Recognition of a glutamine amidotransferase by a minibinder

A protein surface that combines a strand, a helix and loops poses a mixed chemical problem: a partner must satisfy backbone hydrogen bonds while fitting its side chains to uneven ground. Here the surface belongs to a glutamine amidotransferase from Alphaproteobacteria, and the partner is a 91-residue minibinder. Nothing is measured in the laboratory; structures and effects alike are computed predictions.

Target sequence: MEGLKAYDIIILSDIGANTFLLPPDVWLRSKCVPNRLRLLKQWVEEGGNLIMMGGYFSFQGIDGKARWRKTPVEDTLPVTCFPWDDRIEIPEGAVAEVLEPGHVVMAGIEGAWPPILGVNEVELRDGAEVIARIPEEQGGHPLLVLGTHGAGRTAAWTSDIGPHWLSPAFCEWEGYARLWQNVLGWLVAR

Starting binder: MDIQFEFILKLIKAIYKYLKENKKKDLNIKILFMFKDEDGKAMMIVEIEMSSSPDGARLIVKFSRYDDDDDDDEEEIEEIELDDDDEEFDF

A model of the two together, with the target as the first chain:
Amino acid sequence: MEGLKAYDIIILSDIGANTFLLPPDVWLRSKCVPNRLRLLKQWVEEGGNLIMMGGYFSFQGIDGKARWRKTPVEDTLPVTCFPWDDRIEIPEGAVAEVLEPGHVVMAGIEGAWPPILGVNEVELRDGAEVIARIPEEQGGHPLLVLGTHGAGRTAAWTSDIGPHWLSPAFCEWEGYARLWQNVLGWLVAR
Amino acid sequence: MDIQFEFILKLIKAIYKYLKENKKKDLNIKILFMFKDEDGKAMMIVEIEMSSSPDGARLIVKFSRYDDDDDDDEEEIEEIELDDDDEEFDF
């Protein structure tokens, strides 16, 4: 975990909390090791920037198996996880509502987004800034949420980085690359 | 190549372009993700490290398999230096 100081941004996508918490020394050899989730939280507190991207193994995840709820890392996120399977499937597709079109993360991104077919259901933490959401008539679920924890900035993207929750049109959309570039810029702006 | 890989590649290219445009910041970024094959039997952990410096940008990719019956993870580490004038990978 000393390697954490080398990074300015860590991006977690579709990977569960226990993958971090339980290295082979623990689950194969019953060896005590430092709690990697607490170290990651401390890294954020000290200025590390973290983004969690959605998927079947993100946030709480399918059957709760990502299991980020009540971990030290959840404390750093601008959202909290529900205790159960948090998948919201939207097979009809949802066009994101941009709530903060003037925010720097939306710079150069205009018009309707390609459809999104799913998100992880999350609850907003106090002080969270919701940039985009699923339309109210389809549940109003947060989609892009920004926050801070200690000296670090954090973000939650509650859809996936790809299929099936992002439609194929999302891959061809110029806004995809622009969005992530803008978010990275925001994460490290100081 | 499946569409999931196309999305991952597009994300990597977007981040790499950002790093090229912001070389003065000396940024180091780590991405971790897991995906399953079509059979659902293998999970692959991919660790991607990207950094920028005045000397250029670097990309390192590491793979690990968890569903292998073997004792050891299969690791493949590649260090790739990308052209500042070209945002596409030539592989």

Each variant is made from, and compared with, the best design so far, called the reference. All replacements are in the binder.

1. The first variant has methionine in place of Lys30, a first-strand residue that rests on target Tyr7 and pairs its backbone with target Ile9 and Ile11. Following this replacement, the binder is predicted to bind more strongly, and the variant becomes the reference. Met30 keeps the same contacts, so the gain may come from setting an uncharged side chain against the aromatic ring.

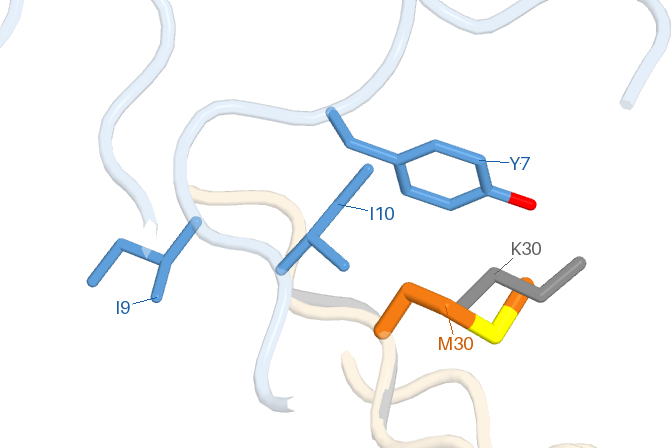
Methionine (orange) in place of Lys30 (gray), with target Tyr7, Ile9 and Ile10 in blue. Each close-up shows one of several predicted models, with close polar atoms joined by dashes; the text follows the consensus of the predictions, so the two can differ.

2. Lysine stands in place of Glu21 and glutamate in place of Asn22, two helix residues without lasting target contact. The predicted effect on affinity is strongly detrimental. Neither new residue engages the target, yet binder Ile3 and Gln4 lose target Pro163. The contacts do not explain this distant change.

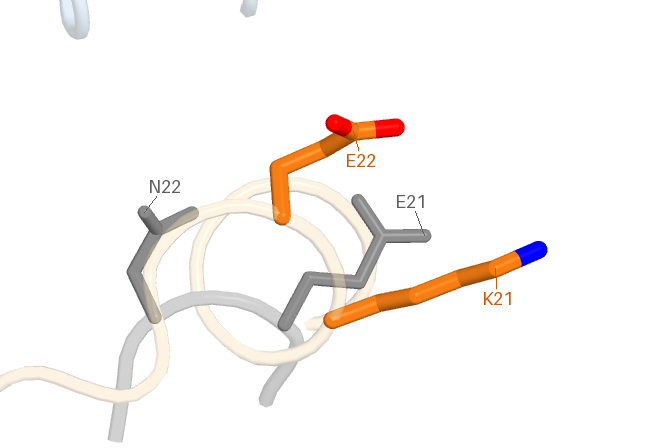
Lysine in place of Glu21 and glutamate in place of Asn22, with no target residue near enough to draw.

3. Glutamate in place of Asn22, which has no regular target partner, now appears alone. Once this replacement is made, the binder is expected to grip more loosely than the reference. Glu22 also stays clear of the target, while binder Phe7 loses target Phe170. The milder loss suggests that Lys21 adds to the harm in variant 2.

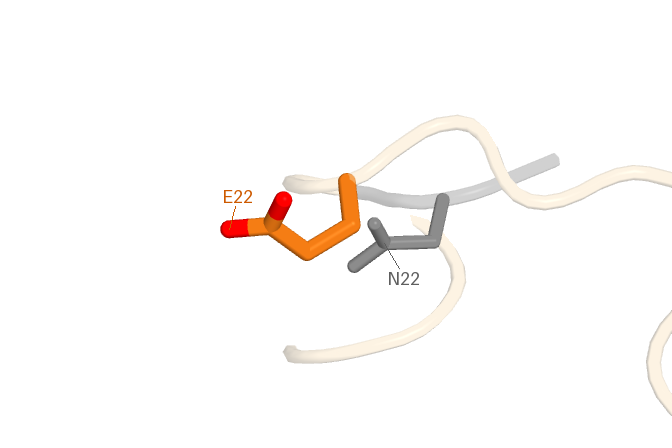
Glutamate in place of Asn22, with no target residue near enough to draw.

4. Valine goes in place of Leu11, which reaches from the helix to target Ile161 and Trp180. Following this change, predicted binding is weaker. Val11 keeps both partners and adds target Tyr176, but binder Phe7 loses target Leu166 and Phe170. The shorter, beta-branched side chain probably seats the helix differently.

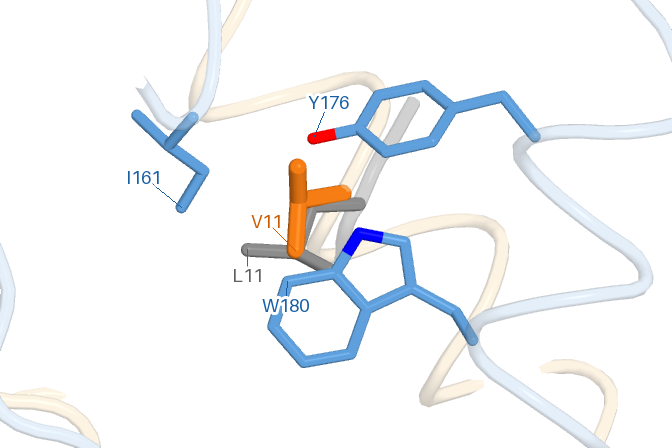
Valine in place of Leu11, with target Ile161, Tyr176 and Trp180.

5. This variant has tyrosine in place of Phe7, whose ring lies among target Ile161, Gly162, Pro163, Leu166, Phe170, Cys171 and Tyr176. The computed effect on affinity is detrimental. Of those partners, Tyr7 retains only Gly162, Pro163 and Cys171. This largely nonpolar pocket seems to accommodate the added size or polarity of a hydroxyl poorly.

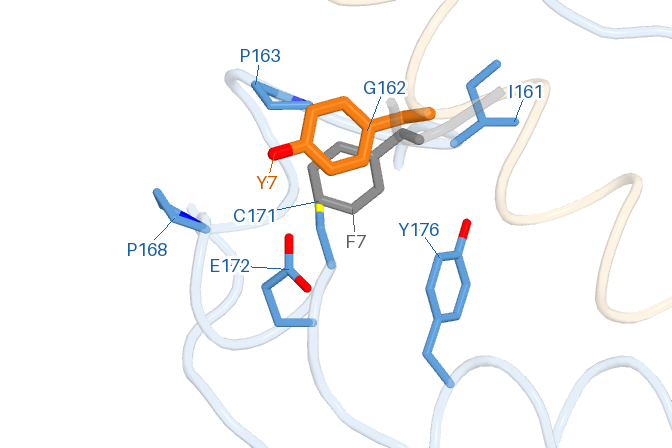
Tyrosine in place of Phe7, with target residues including Gly162, Pro163 and Cys171.

6. Lysine stands in place of Ala14, which touches target Ala177 and hydrogen-bonds through its backbone to target Gln181. With lysine installed, the modelled grip is looser. Lys14 forms a salt bridge with target Glu174, but binder Phe7 loses target Ile161, Gly162 and Leu166. The longer side chain may displace the helix at a cost the ion pair cannot repay.

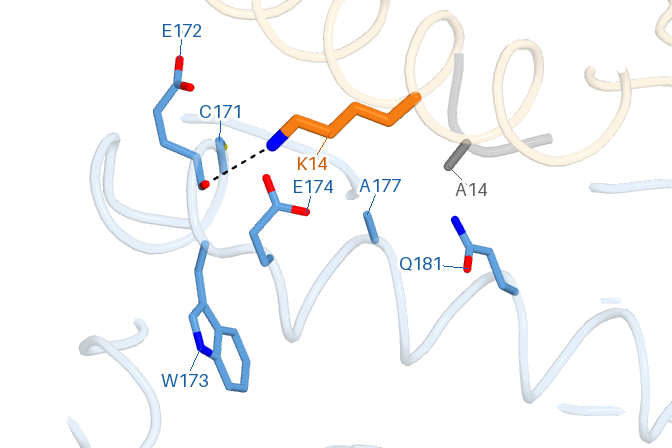
Lysine in place of Ala14, with target residues including Glu174, Ala177 and Gln181.

7. Asparagine in place of Ile15 comes with valine in place of Ile45; the isoleucines touch target Leu184 and Thr19, respectively. Following both replacements, the binder is predicted to bind far more weakly. Asn15 trades target Leu184 for Gln181, and Val45 only grazes target Ile15 and Thr19. Lost nonpolar packing is the likely cause, although the two contributions cannot be separated.

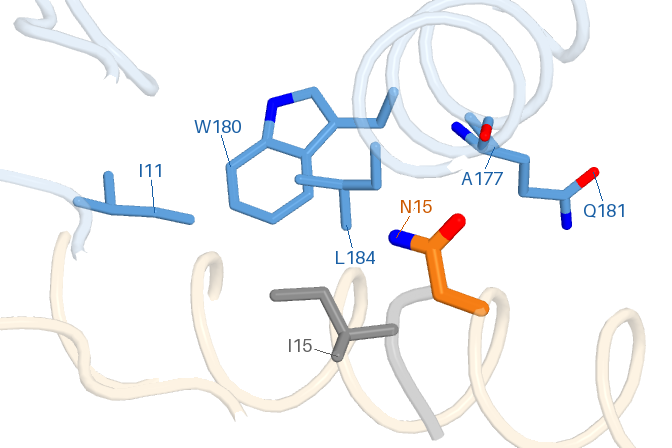
Asparagine in place of binder Ile15, with target residues including Trp180, Gln181 and Leu184.

8. Phenylalanine goes in place of Tyr18, which lies on target Gln181, Leu184 and Gly185, and isoleucine in place of Met43, which touches target Thr19. The predicted effect on affinity is beneficial, and both join Met30 in the new reference. Phe18 keeps target Leu184 and Gly185, while Ile43 has no persistent partner. A less polar ring may suit this patch, but neither replacement can take sole credit.

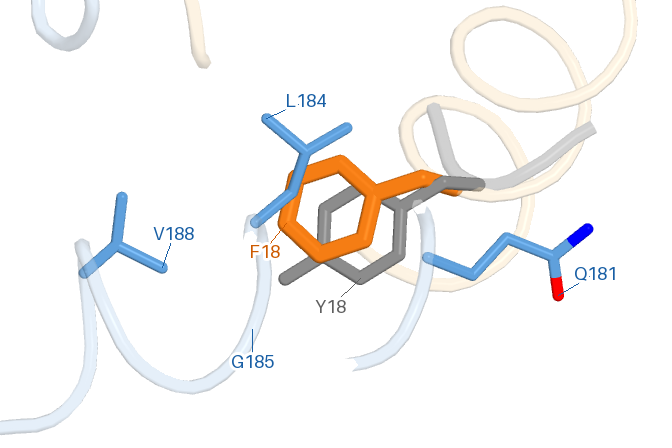
Phenylalanine in place of Tyr18, with target Gln181, Leu184, Gly185 and Val188.

9. Glutamine stands in place of Glu49, which leans on target Tyr7 and hydrogen-bonds to it. Once this change is made, the binder is expected to grip about as tightly as the reference, which is retained. Gln49 preserves both interactions, suggesting that they do not need a negative charge.

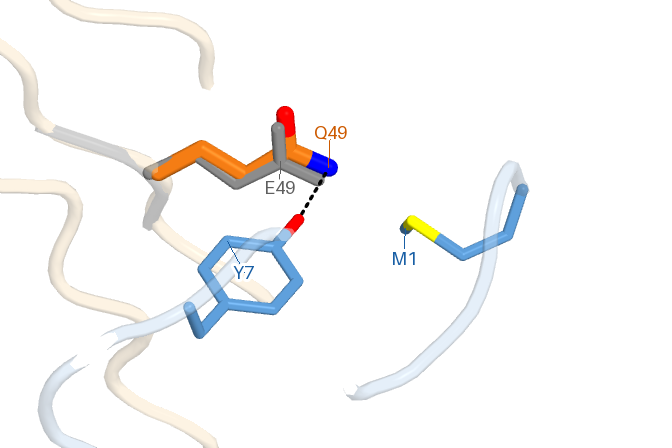
Glutamine in place of Glu49, with target Met1 and Tyr7.

10. This variant has serine in place of Glu47, a second-strand residue that just brushes target Tyr7. Following the replacement, modelled binding is weaker. Ser47 makes no lasting contact, and binder Met34 loses target Phe57. These small changes offer no clear explanation.

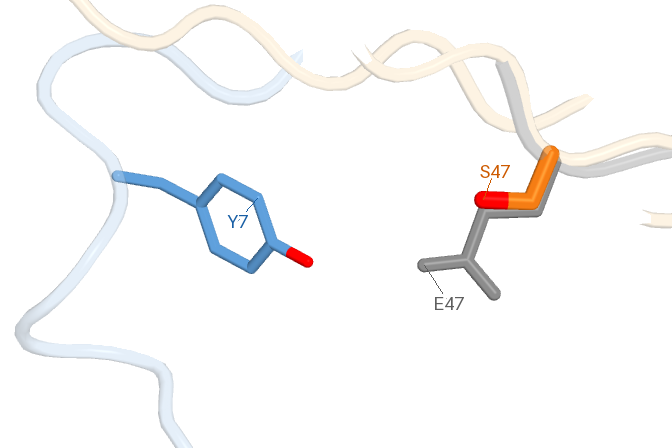
Serine in place of Glu47, with target Tyr7.

11. Leucine goes in place of Phe18, which covers target Leu184 and Gly185, and phenylalanine in place of Leu19, which has no regular target partner. The expected effect on affinity is strongly detrimental. Leu18 keeps only target Leu184, Phe19 gains nothing, and binder Phe7 loses target Leu166 and Phe170. Either replacement could be unsettling the helix.

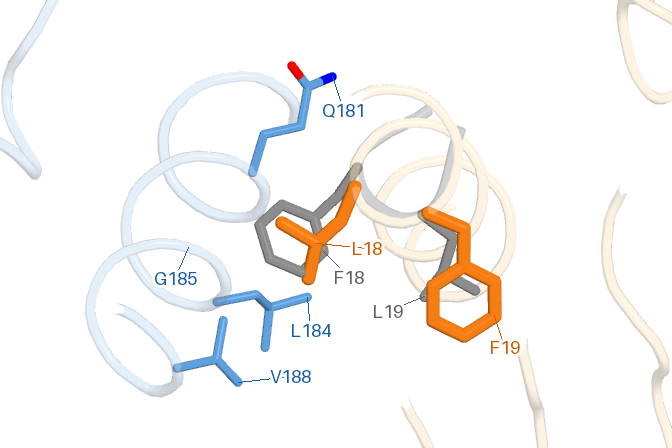
Leucine in place of Phe18 and phenylalanine in place of Leu19, with target Gln181, Leu184, Gly185 and Val188.

12. Here leucine in place of Phe18, the ring over target Leu184 and Gly185, is the only replacement. Once it is made, the predicted grip is far looser. Contact with target Gly185 disappears, and binder Phe7 again loses target Leu166 and Phe170. Leu18 is thus enough for a large loss, perhaps because a flat ring covers the shallow surface at glycine as a branched chain cannot.

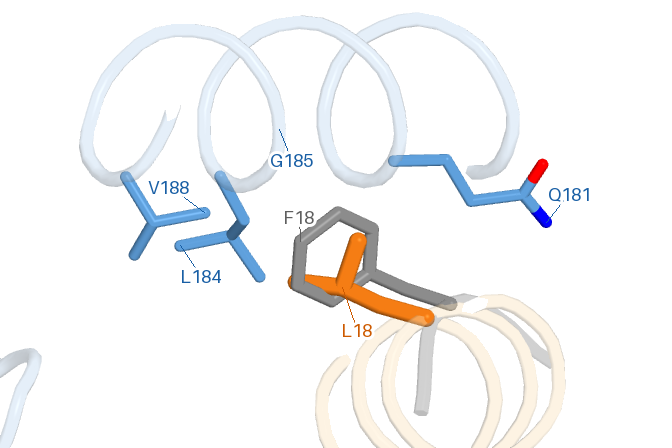
Leucine in place of Phe18, with target Gln181, Leu184, Gly185 and Val188.

13. Lysine in place of Ala14 returns in the current reference, where the alanine touches only target Ala177. Following this replacement, the binder is computed to bind far more weakly. Lys14 keeps that contact but forms no salt bridge, and binder Phe7 loses target Ile161 and Gly162. Crowding between the helices is again plausible.

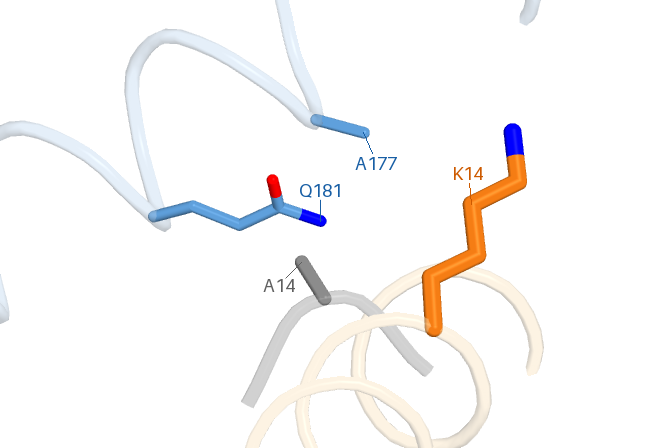
Lysine in place of Ala14, with target Ala177 and Gln181.

14. Lysine in place of Ala14, beside target Ala177, is paired with threonine in place of Ser64, a third-strand residue without lasting target contact. The modelled effect on affinity is strongly detrimental. Lys14 still meets target Ala177, Thr64 finds no partner, and binder Ile3 loses target Pro163 and Cys171. Given variant 13, the lysine probably accounts for the loss.

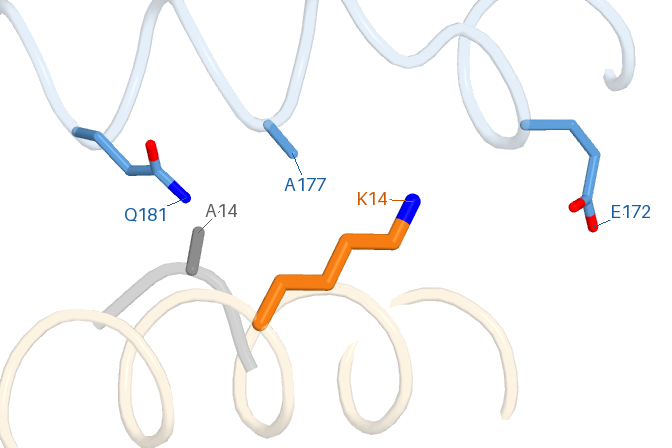
Lysine in place of Ala14, with target Glu172, Ala177 and Gln181.

15. Glutamine stands in place of Phe33, a first-strand residue lying against target Ser13. With this replacement made, the binder is expected to hold more loosely. Gln33 keeps the contact and adds a hydrogen bond to the same serine, while binder Met30 loses target Ile10. The new bond may not repay the loss of the ring and the cost of stripping water from an amide.

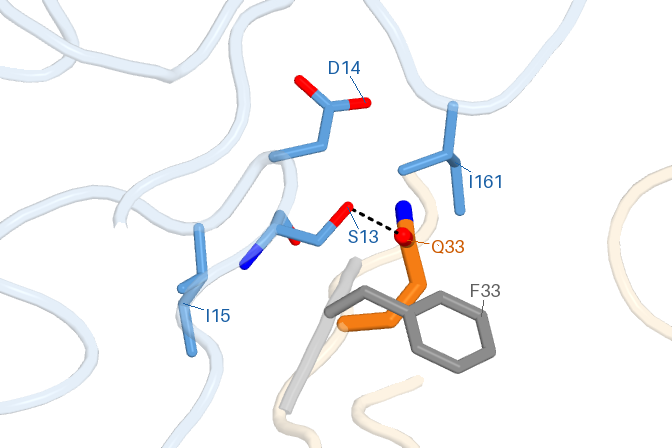
Glutamine in place of Phe33, with target Ser13, Asp14, Ile15 and Ile161.

16. This variant combines leucine in place of Phe18, which rests on target Leu184 and Gly185, with glutamate in place of Asn22, which stays off the target. Following the pair, predicted binding is far weaker. Leu18 merely skims target Gln181, and Glu22 has no partner. Each replacement is unfavorable alone, and the missing ring probably matters more.

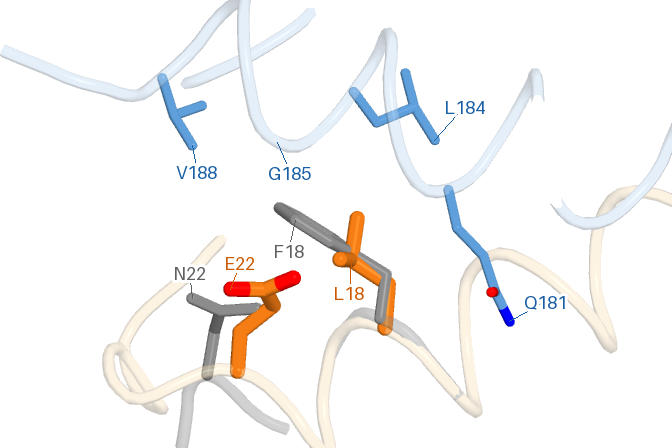
Leucine in place of Phe18 and glutamate in place of Asn22, with target Gln181, Leu184, Gly185 and Val188.

17. Leucine goes in place of Phe7, in the pocket formed by target Ile161, Gly162, Pro163, Leu166, Phe170, Cys171 and Tyr176. The predicted effect on affinity is beneficial, and the variant becomes the reference. Leu7 keeps target Gly162, Leu166, Phe170 and Cys171. Binder Ile3 and Glu6 gain target Pro168 and Cys171, respectively, and binder Lys10 hydrogen-bonds to the backbone of target Trp173. A smaller nonpolar side chain may let its neighbors settle closer.

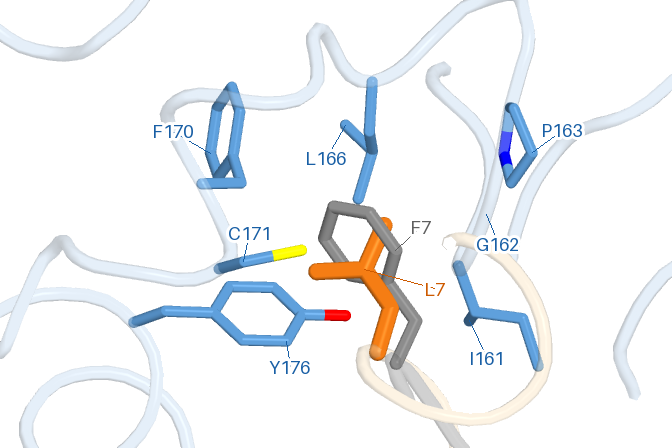
Leucine in place of Phe7, with target residues including Gly162, Leu166, Phe170 and Cys171.

Variant 17 is the best design overall, carrying Leu7, Phe18, Met30 and Ile43. It is predicted to bind far better than the starting binder, and its interface is modelled with confidence.

Final binder: MDIQFELILKLIKAIYKFLKENKKKDLNIMILFMFKDEDGKAIMIVEIEMSSSPDGARLIVKFSRYDDDDDDDEEEIEEIELDDDDEEFDF

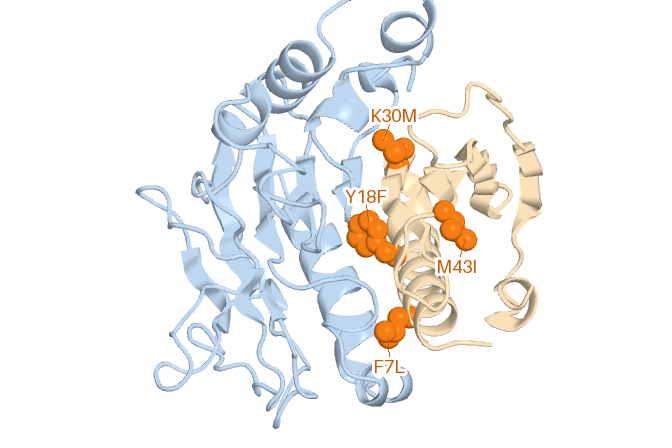
The final complex, with the target pale blue, the binder pale orange and the side chains that differ from the start as orange spheres.

The predictions favor a binder that presents a strand and a helix together. Binder residues 28 to 34 pair their backbone with the target between Asp8 and Ser13. Along this strand, nonpolar side chains are preferred: methionine over lysine at 30, and phenylalanine over glutamine at 33. At binder position 49, either an acid or an amide serves target Tyr7.

On the binder helix, the predictions favor a compact nonpolar leucine at 7, leucine at 11 against target Trp180, a small alanine at 14 opposite target Ala177, and an aromatic ring at 18 over target Leu184 and Gly185. Isoleucine at 15 probably helps too, though it is tested only in a pair. The replacements to avoid are tyrosine at 7, valine at 11, lysine at 14 and leucine at 18, along with glutamate at 22 and serine at 47, positions that matter despite little or no target contact. In these models, a new salt bridge or hydrogen bond does not make up for disturbed nonpolar packing.